# Substitutions in a minibinder against a MafI family immunity protein

The target was a MafI family immunity protein, or possibly one domain of it.

Target sequence: MREALETGLDEQLSCLLRVGADIQAVRDVLVAYRDKGFCAEAVYKHLASLRPGASEELEDRILEAMDIASGFCSAGSRVWDVVQ

The site combined a helical surface, bearing both charged and hydrophobic side chains, with neighboring loops toward the target's C-terminus. The binder was a helical miniprotein of 93 residues.

Starting binder sequence: GLEEVANLILAAESREELRSVLVEQFFSLSKRDQHKVIEALRIWAIERKVKPEARDGDYPGVPGPNAVELMIQLVMVMSPEDRERVRRAILGV

Here is the predicted structure of the unmutated complex.
């Protein structure tokens, strides 16, 4: 069971989204998820699970992070490589 | 609003016209409305197996990971039929 690593990043991600951190800081957390072996789909679904109950401003930031996680973004913003 | 901007995006006939609409009007939409456009384009690209070139976009003053050049590449290769399908998807009709 590997909850400790995910728990720490989950708390960091949630905090950055709540305080309105710059999208680059949020992207850095997504990179940390990738570096620990989490796949894009898992992180995308995790972000989507944060949308219910979110304020309009928080949801906006969640949506931006989801675009990065899905890879539908510029090459400079991408975190997960879809192909080897 | 969303309907007007979506119509302008999907009626654009040149990359220059489309870039102008995107830079000048798309980012005035709420983030939710921007997402409706982006999500519809993403789903269409997946369904059609269209993979636009990954490029660093020119994003002065635009928030988040939105990719003006990515959206232009997708819209410019759509058939008129696909444009209408994407328009309906954006507007939820």

Nothing was measured in a lab: all structures were predicted, and each effect was called from the computed interface. Each mutant was built on and compared with the reference, the best design up to that point.

## E39M and L74Y

In the starting binder, Glu39 on helix 3 grazed target Tyr44, and Leu74 on helix 4 rested against target Phe72. The predicted effect of replacing both was negative. The mutant could not be placed on the target with confidence, so no contacts were available to explain the loss or assign it to either substitution.

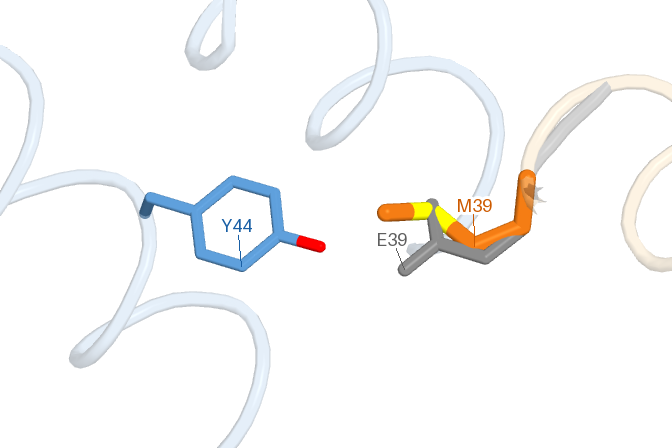
E39M near target Tyr44, with the mutant laid onto the earlier pose (old side chain gray, new one orange, target residues blue). The close-ups each come from a single predicted structure, whose polar contacts are dashed; the text follows the consensus of the predictions, so the two can differ.

## L74A

Binder Leu74, which lay against target Phe72, was shortened to alanine. This mutant was a poorer predicted binder. It had no reliable pose, but a methyl group was probably too short to supply leucine's hydrophobic contact with the ring.

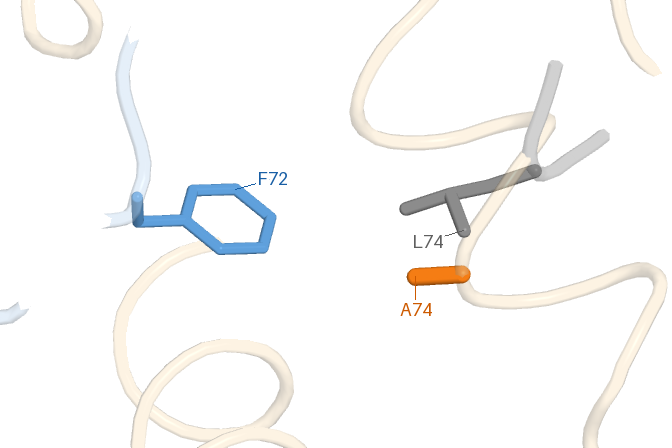
L74A beside target Phe72.

## K31E

Lys31, on binder helix 3, lay against target Asp60, and this substitution reversed its charge. Predicted binding was weaker. No dependable pose emerged, although repulsion between the new carboxylate and this acidic stretch of the target was a plausible cause.

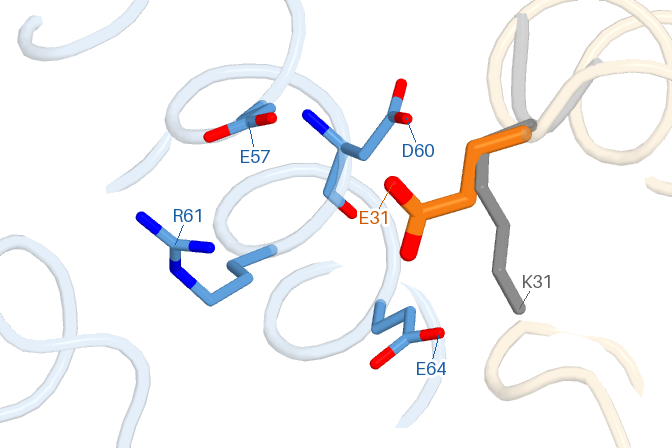
K31E laid onto the earlier pose, with target Glu57, Asp60, Arg61 and Glu64.

## I38V and L41G

Two side chains on binder helix 3 were trimmed: Ile38, which contacted target Phe72, and Leu41, which had no lasting target contact. The pair was predicted to be tolerated, and the reference stayed as it was. Neither new residue held a contact, but binder Ala45 now met target Phe72, perhaps offsetting the lost packing.

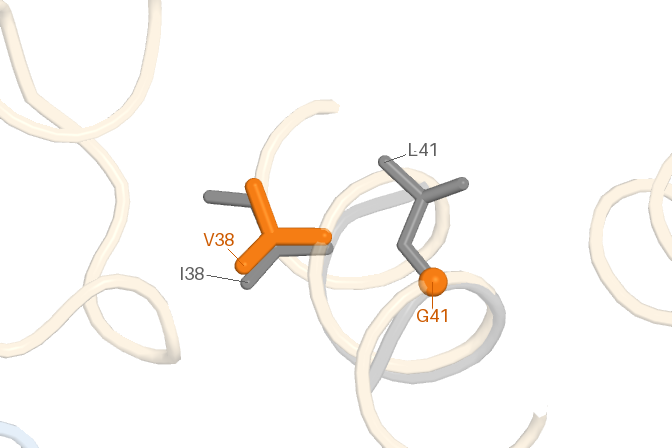
I38V and L41G, with the old binder laid onto the new pose and no target residue close enough to draw.

## N66G

Asn66, on binder helix 4, had no consistent partner on the target. Changing it to glycine had a large positive predicted effect, and the mutant became the reference.

Gly66 only brushed target Cys73, Ser74 and Arg78, but the pose shifted and contacts formed elsewhere. Binder Lys31 gained a salt bridge to target Asp67, binder Arg42 a hydrogen bond to target Tyr44, and binder Ala54 a contact with target Val82. Removing the side chain probably let the binder settle against the target loop, suggesting that a residue without steady contacts can still obstruct a pose.

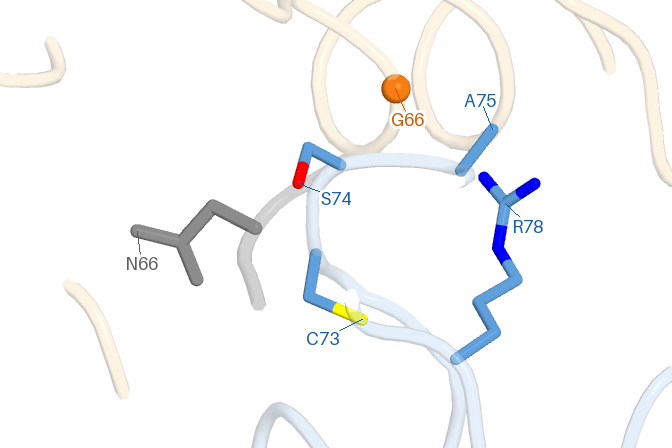
N66G near target Cys73, Ser74, Ala75 and Arg78, with the old binder laid onto the new pose.

## E39D

In the new reference, binder Glu39 hydrogen-bonded to target Tyr44. Aspartate, with the same charge and one less methylene, was predicted to be damaging. Asp39 formed a salt bridge with target Arg51 instead, and the binder adopted a different pose. Charge alone seemed insufficient, and glutamate's length was probably needed to reach the tyrosine.

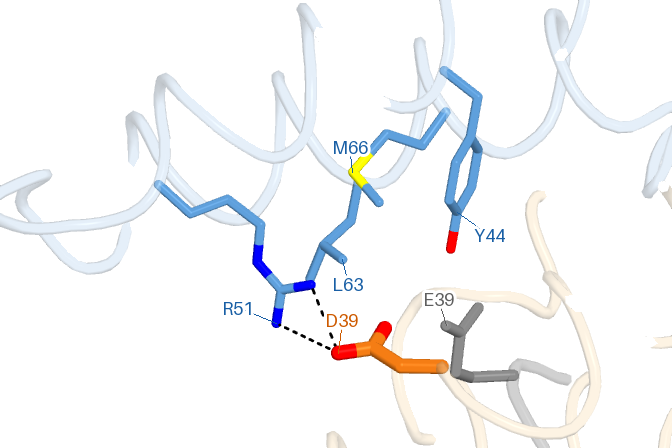
E39D among target Tyr44, Arg51, Leu63 and Met66.

## K31I

Isoleucine replaced binder Lys31, which now ran along target Asp60, Leu63 and Glu64 and paired with Asp67. Predicted binding was much weaker, and no trustworthy pose was obtained. Together with K31E, this suggested that the acidic patch favored a long, positive side chain, and that merely avoiding a negative charge was not enough.

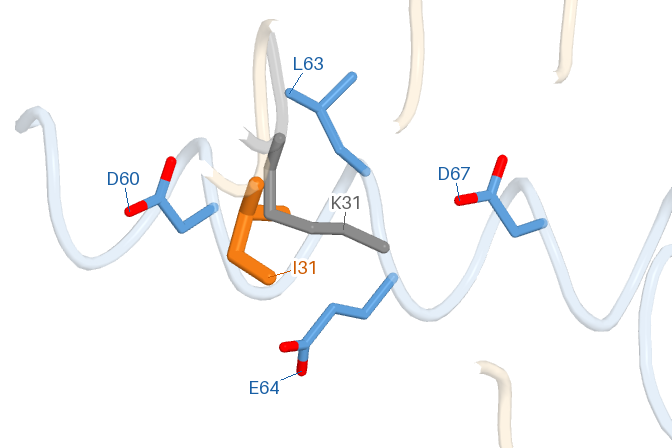
K31I with target Asp60, Leu63, Glu64 and Asp67.

## E39F

Binder Glu39, a hydrogen-bond partner of target Tyr44, was changed to phenylalanine. The result was a far poorer predicted binder whose placement was uncertain. The ring could not have reproduced the carboxylate's hydrogen bond and may also have been too bulky. Like E39D, this pointed to a need for both polarity and reach.

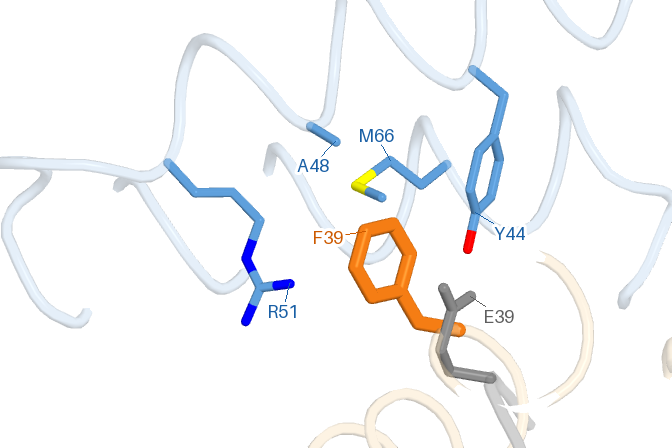
E39F with target Tyr44, Ala48, Arg51 and Met66.

## I38K and R55K

Binder Ile38 sat against target Phe72, while Arg55, in a binder loop, lightly touched target Ala75 and Arg78. Lysine at both positions was predicted to be advantageous, and the pair joined N66G in the reference.

Lys38 kept the contact with target Phe72 and added packing and a salt bridge with target Asp67. Lys55 remained as marginal as the arginine. Binder Lys31 lost its own bridge to Asp67, and binder Ala54 left target Val82. Lysine plausibly suited position 38 because its hydrocarbon stem could cover the ring while its amine reached the acid, although neither substitution was tried alone.

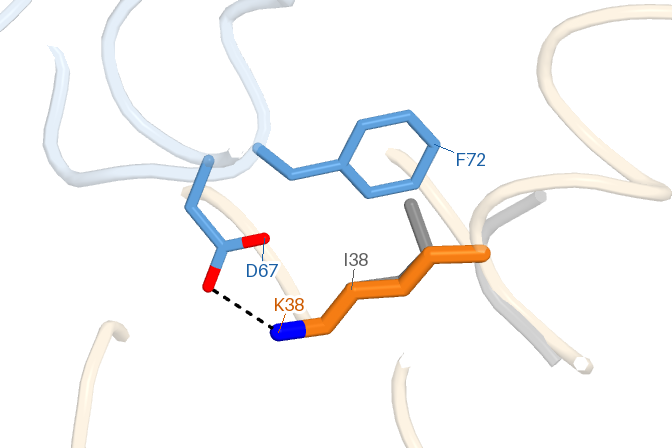
I38K beside target Asp67 and Phe72.

## R32D and A45M

On binder helix 3, Arg32 formed a salt bridge with target Glu59 while lying near the like charge of target Arg51, and Ala45 skimmed target Val83. The predicted effect of the two substitutions was strongly negative.

Asp32 inverted the arrangement, pairing with target Arg51 but sitting close to Glu59. Met45 packed against target Val83, and binder Pro63 met target Ile68. These gains did not explain the large loss, which could have come from either substitution.

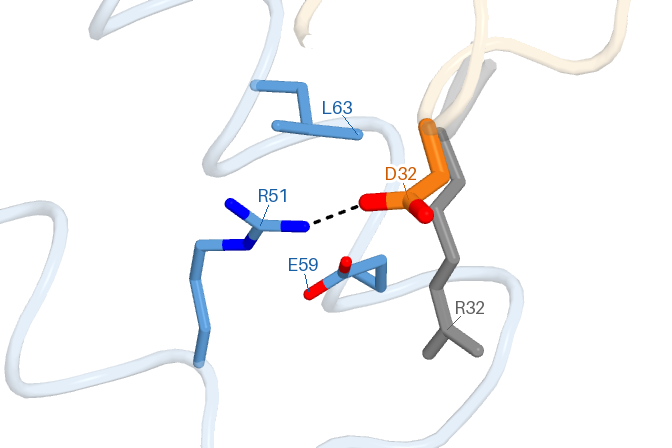
R32D with target Arg51, Glu59 and Leu63.

## R42L

Arg42, on binder helix 3, lay against target Tyr44 and Phe72 and hydrogen-bonded to the tyrosine. With leucine in its place, predicted binding was weaker. Leu42 still contacted both rings and also reached target Ser70, but the hydrogen bond was gone. Hydrophobic contact apparently could not make up for arginine's polar tip.

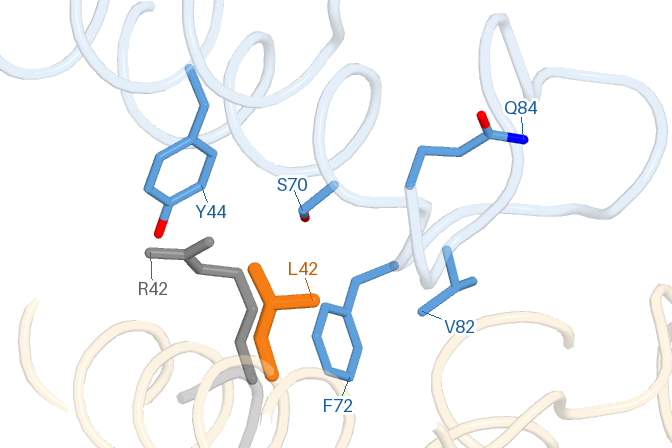
R42L with target Tyr44, Ser70, Phe72, Val82 and Gln84.

## R32N and A45Y

Binder Arg32, salt-bridged to target Glu59, became asparagine, and binder Ala45, at the edge of target Val83, became tyrosine. The combination was predicted to be damaging.

Asn32 hydrogen-bonded to target Glu59. Tyr45 hydrogen-bonded to the backbone of target Ser70 and leaned on target Phe72 and Val82. Both mutants at these positions removed the Glu59 salt bridge and enlarged residue 45, so either feature might have been responsible. Again, added contacts did not ensure a better prediction.

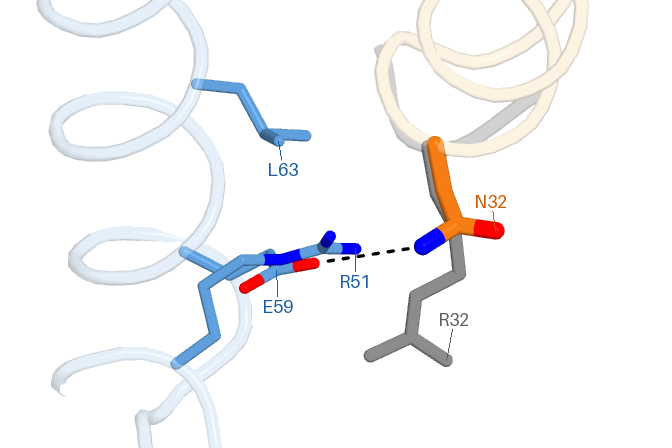
R32N with target Arg51, Glu59 and Leu63.

## A11S

Ala11, on binder helix 1, made no persistent contact with the target. The predicted effect of serine was neutral, and it was not carried forward. Ser11 also had no target partner, so this small change probably lay too far from the interface to matter.

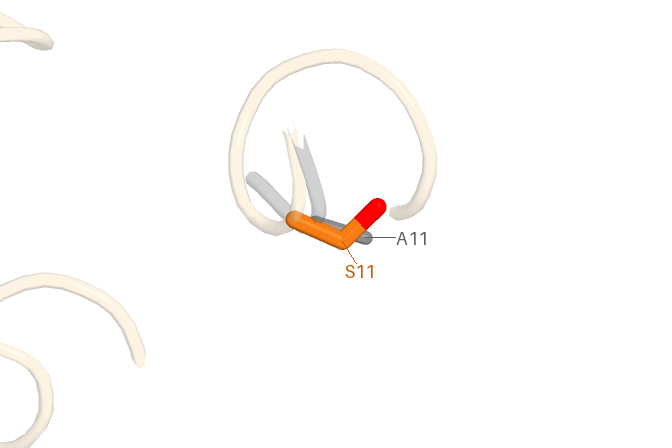
A11S, with no target residue near enough to draw.

## L70Y

Tyrosine replaced Leu70, which contacted target Phe72 from binder helix 4. This gave a poorer predicted binder. Tyr70 retained that contact and extended to target Arg78 and Val82, while binder Ala54 also met Arg78. The contacts offered no clear explanation, though the larger, more polar ring may have fitted the loop less comfortably.

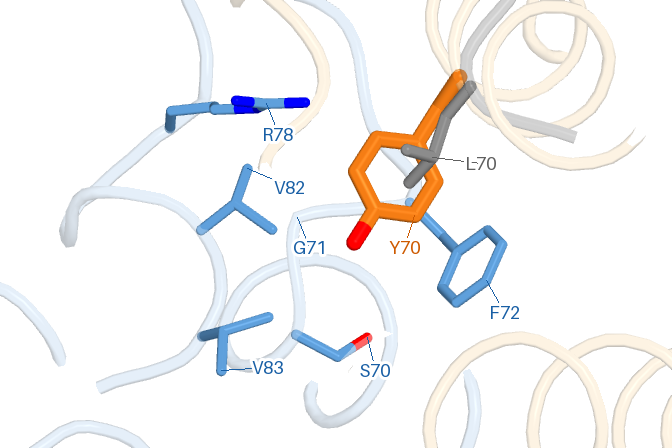
L70Y with target Ser70, Gly71, Phe72, Arg78, Val82 and Val83.

## L41W

Binder Leu41 made only glancing contact with target Phe72 in the reference. Tryptophan here was predicted to be severely damaging. Trp41 did pack against the ring, so the contacts left the loss unexplained. Since glycine had been tolerated alongside I38V in the starting design, excess bulk was a plausible cause, perhaps through crowding of neighboring binder side chains.

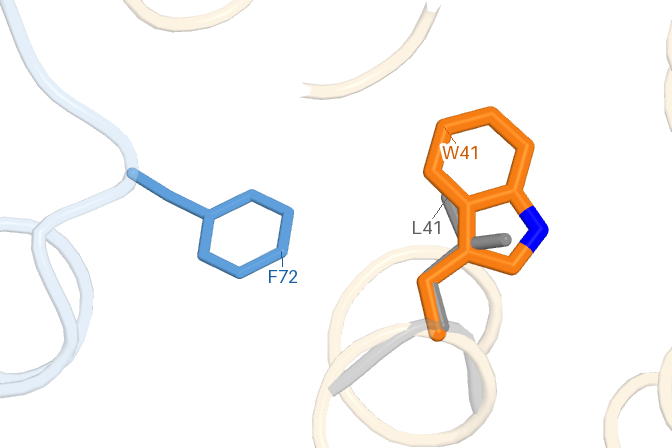
L41W beside target Phe72.

## G64N and L70I

Gly64, in a binder loop, had no stable target contact, and binder Leu70 rested on target Phe72. With asparagine and isoleucine at these positions, predicted binding was stronger, and the mutant became the reference.

Asn64 hydrogen-bonded to target Asp67 and to the backbone of target Phe72. Ile70 kept the contact with that ring and added target Val83. Binder Lys38 no longer packed against Asp67 but retained the salt bridge. The amide may have anchored the binder loop while isoleucine refined the hydrophobic fit, but their contributions were not separated.

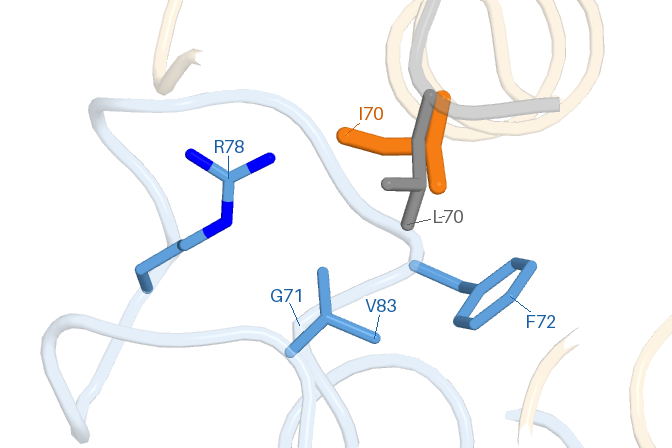
L70I with target Gly71, Phe72, Arg78 and Val83.

## The final design

The best design carried I38K, R55K, G64N, N66G and L70I. It was a far better predicted binder than the start, and its interface was modelled with confidence.

Final binder sequence: GLEEVANLILAAESREELRSVLVEQFFSLSKRDQHKVKEALRIWAIERKVKPEAKDGDYPGVPNPGAVEIMIQLVMVMSPEDRERVRRAILGV

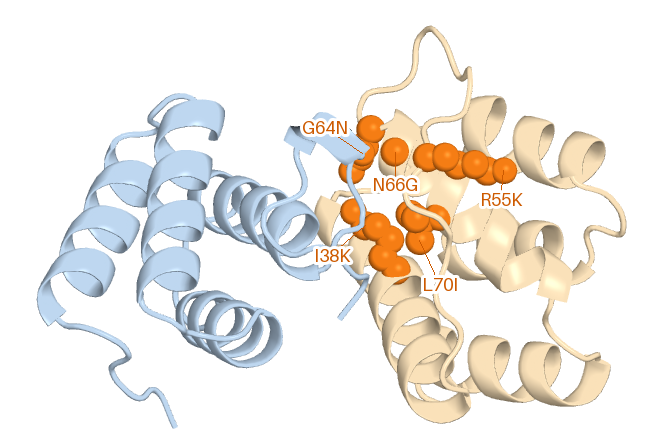
The whole final complex, with the target pale blue, the binder pale orange and side chains that differ from the start as orange spheres.

## What the predictions favored

The predictions favored a binder that surrounded target Phe72 with aliphatic groups: Ala67, Ile70 and Met71 from helix 4, and the stems of Lys38 and Arg42 from helix 3. Binder Pro52 and Ile70 extended this packing to target Val83. Glycine at binder position 66 gave the only gain traced to a single substitution, probably by making room for the target loop.

Around this center, they favored polar side chains of suitable charge and reach. Binder Lys31, Arg32 and Lys38 met target Asp60, Glu59 and Asp67, respectively. Binder Glu39 and Arg42 hydrogen-bonded to target Tyr44, and binder His35 to target Arg51. From the binder loop, Asp56 and Asn64 bonded to the target backbone.

The changes to avoid were an acidic or hydrophobic replacement for binder Lys31, a shorter or aromatic one for Glu39, loss of the polar tip of Arg42, truncation of Leu74, and large rings at positions 41 and 70. Giving up binder Arg32 while enlarging Ala45 was also disfavored, even when it added contacts.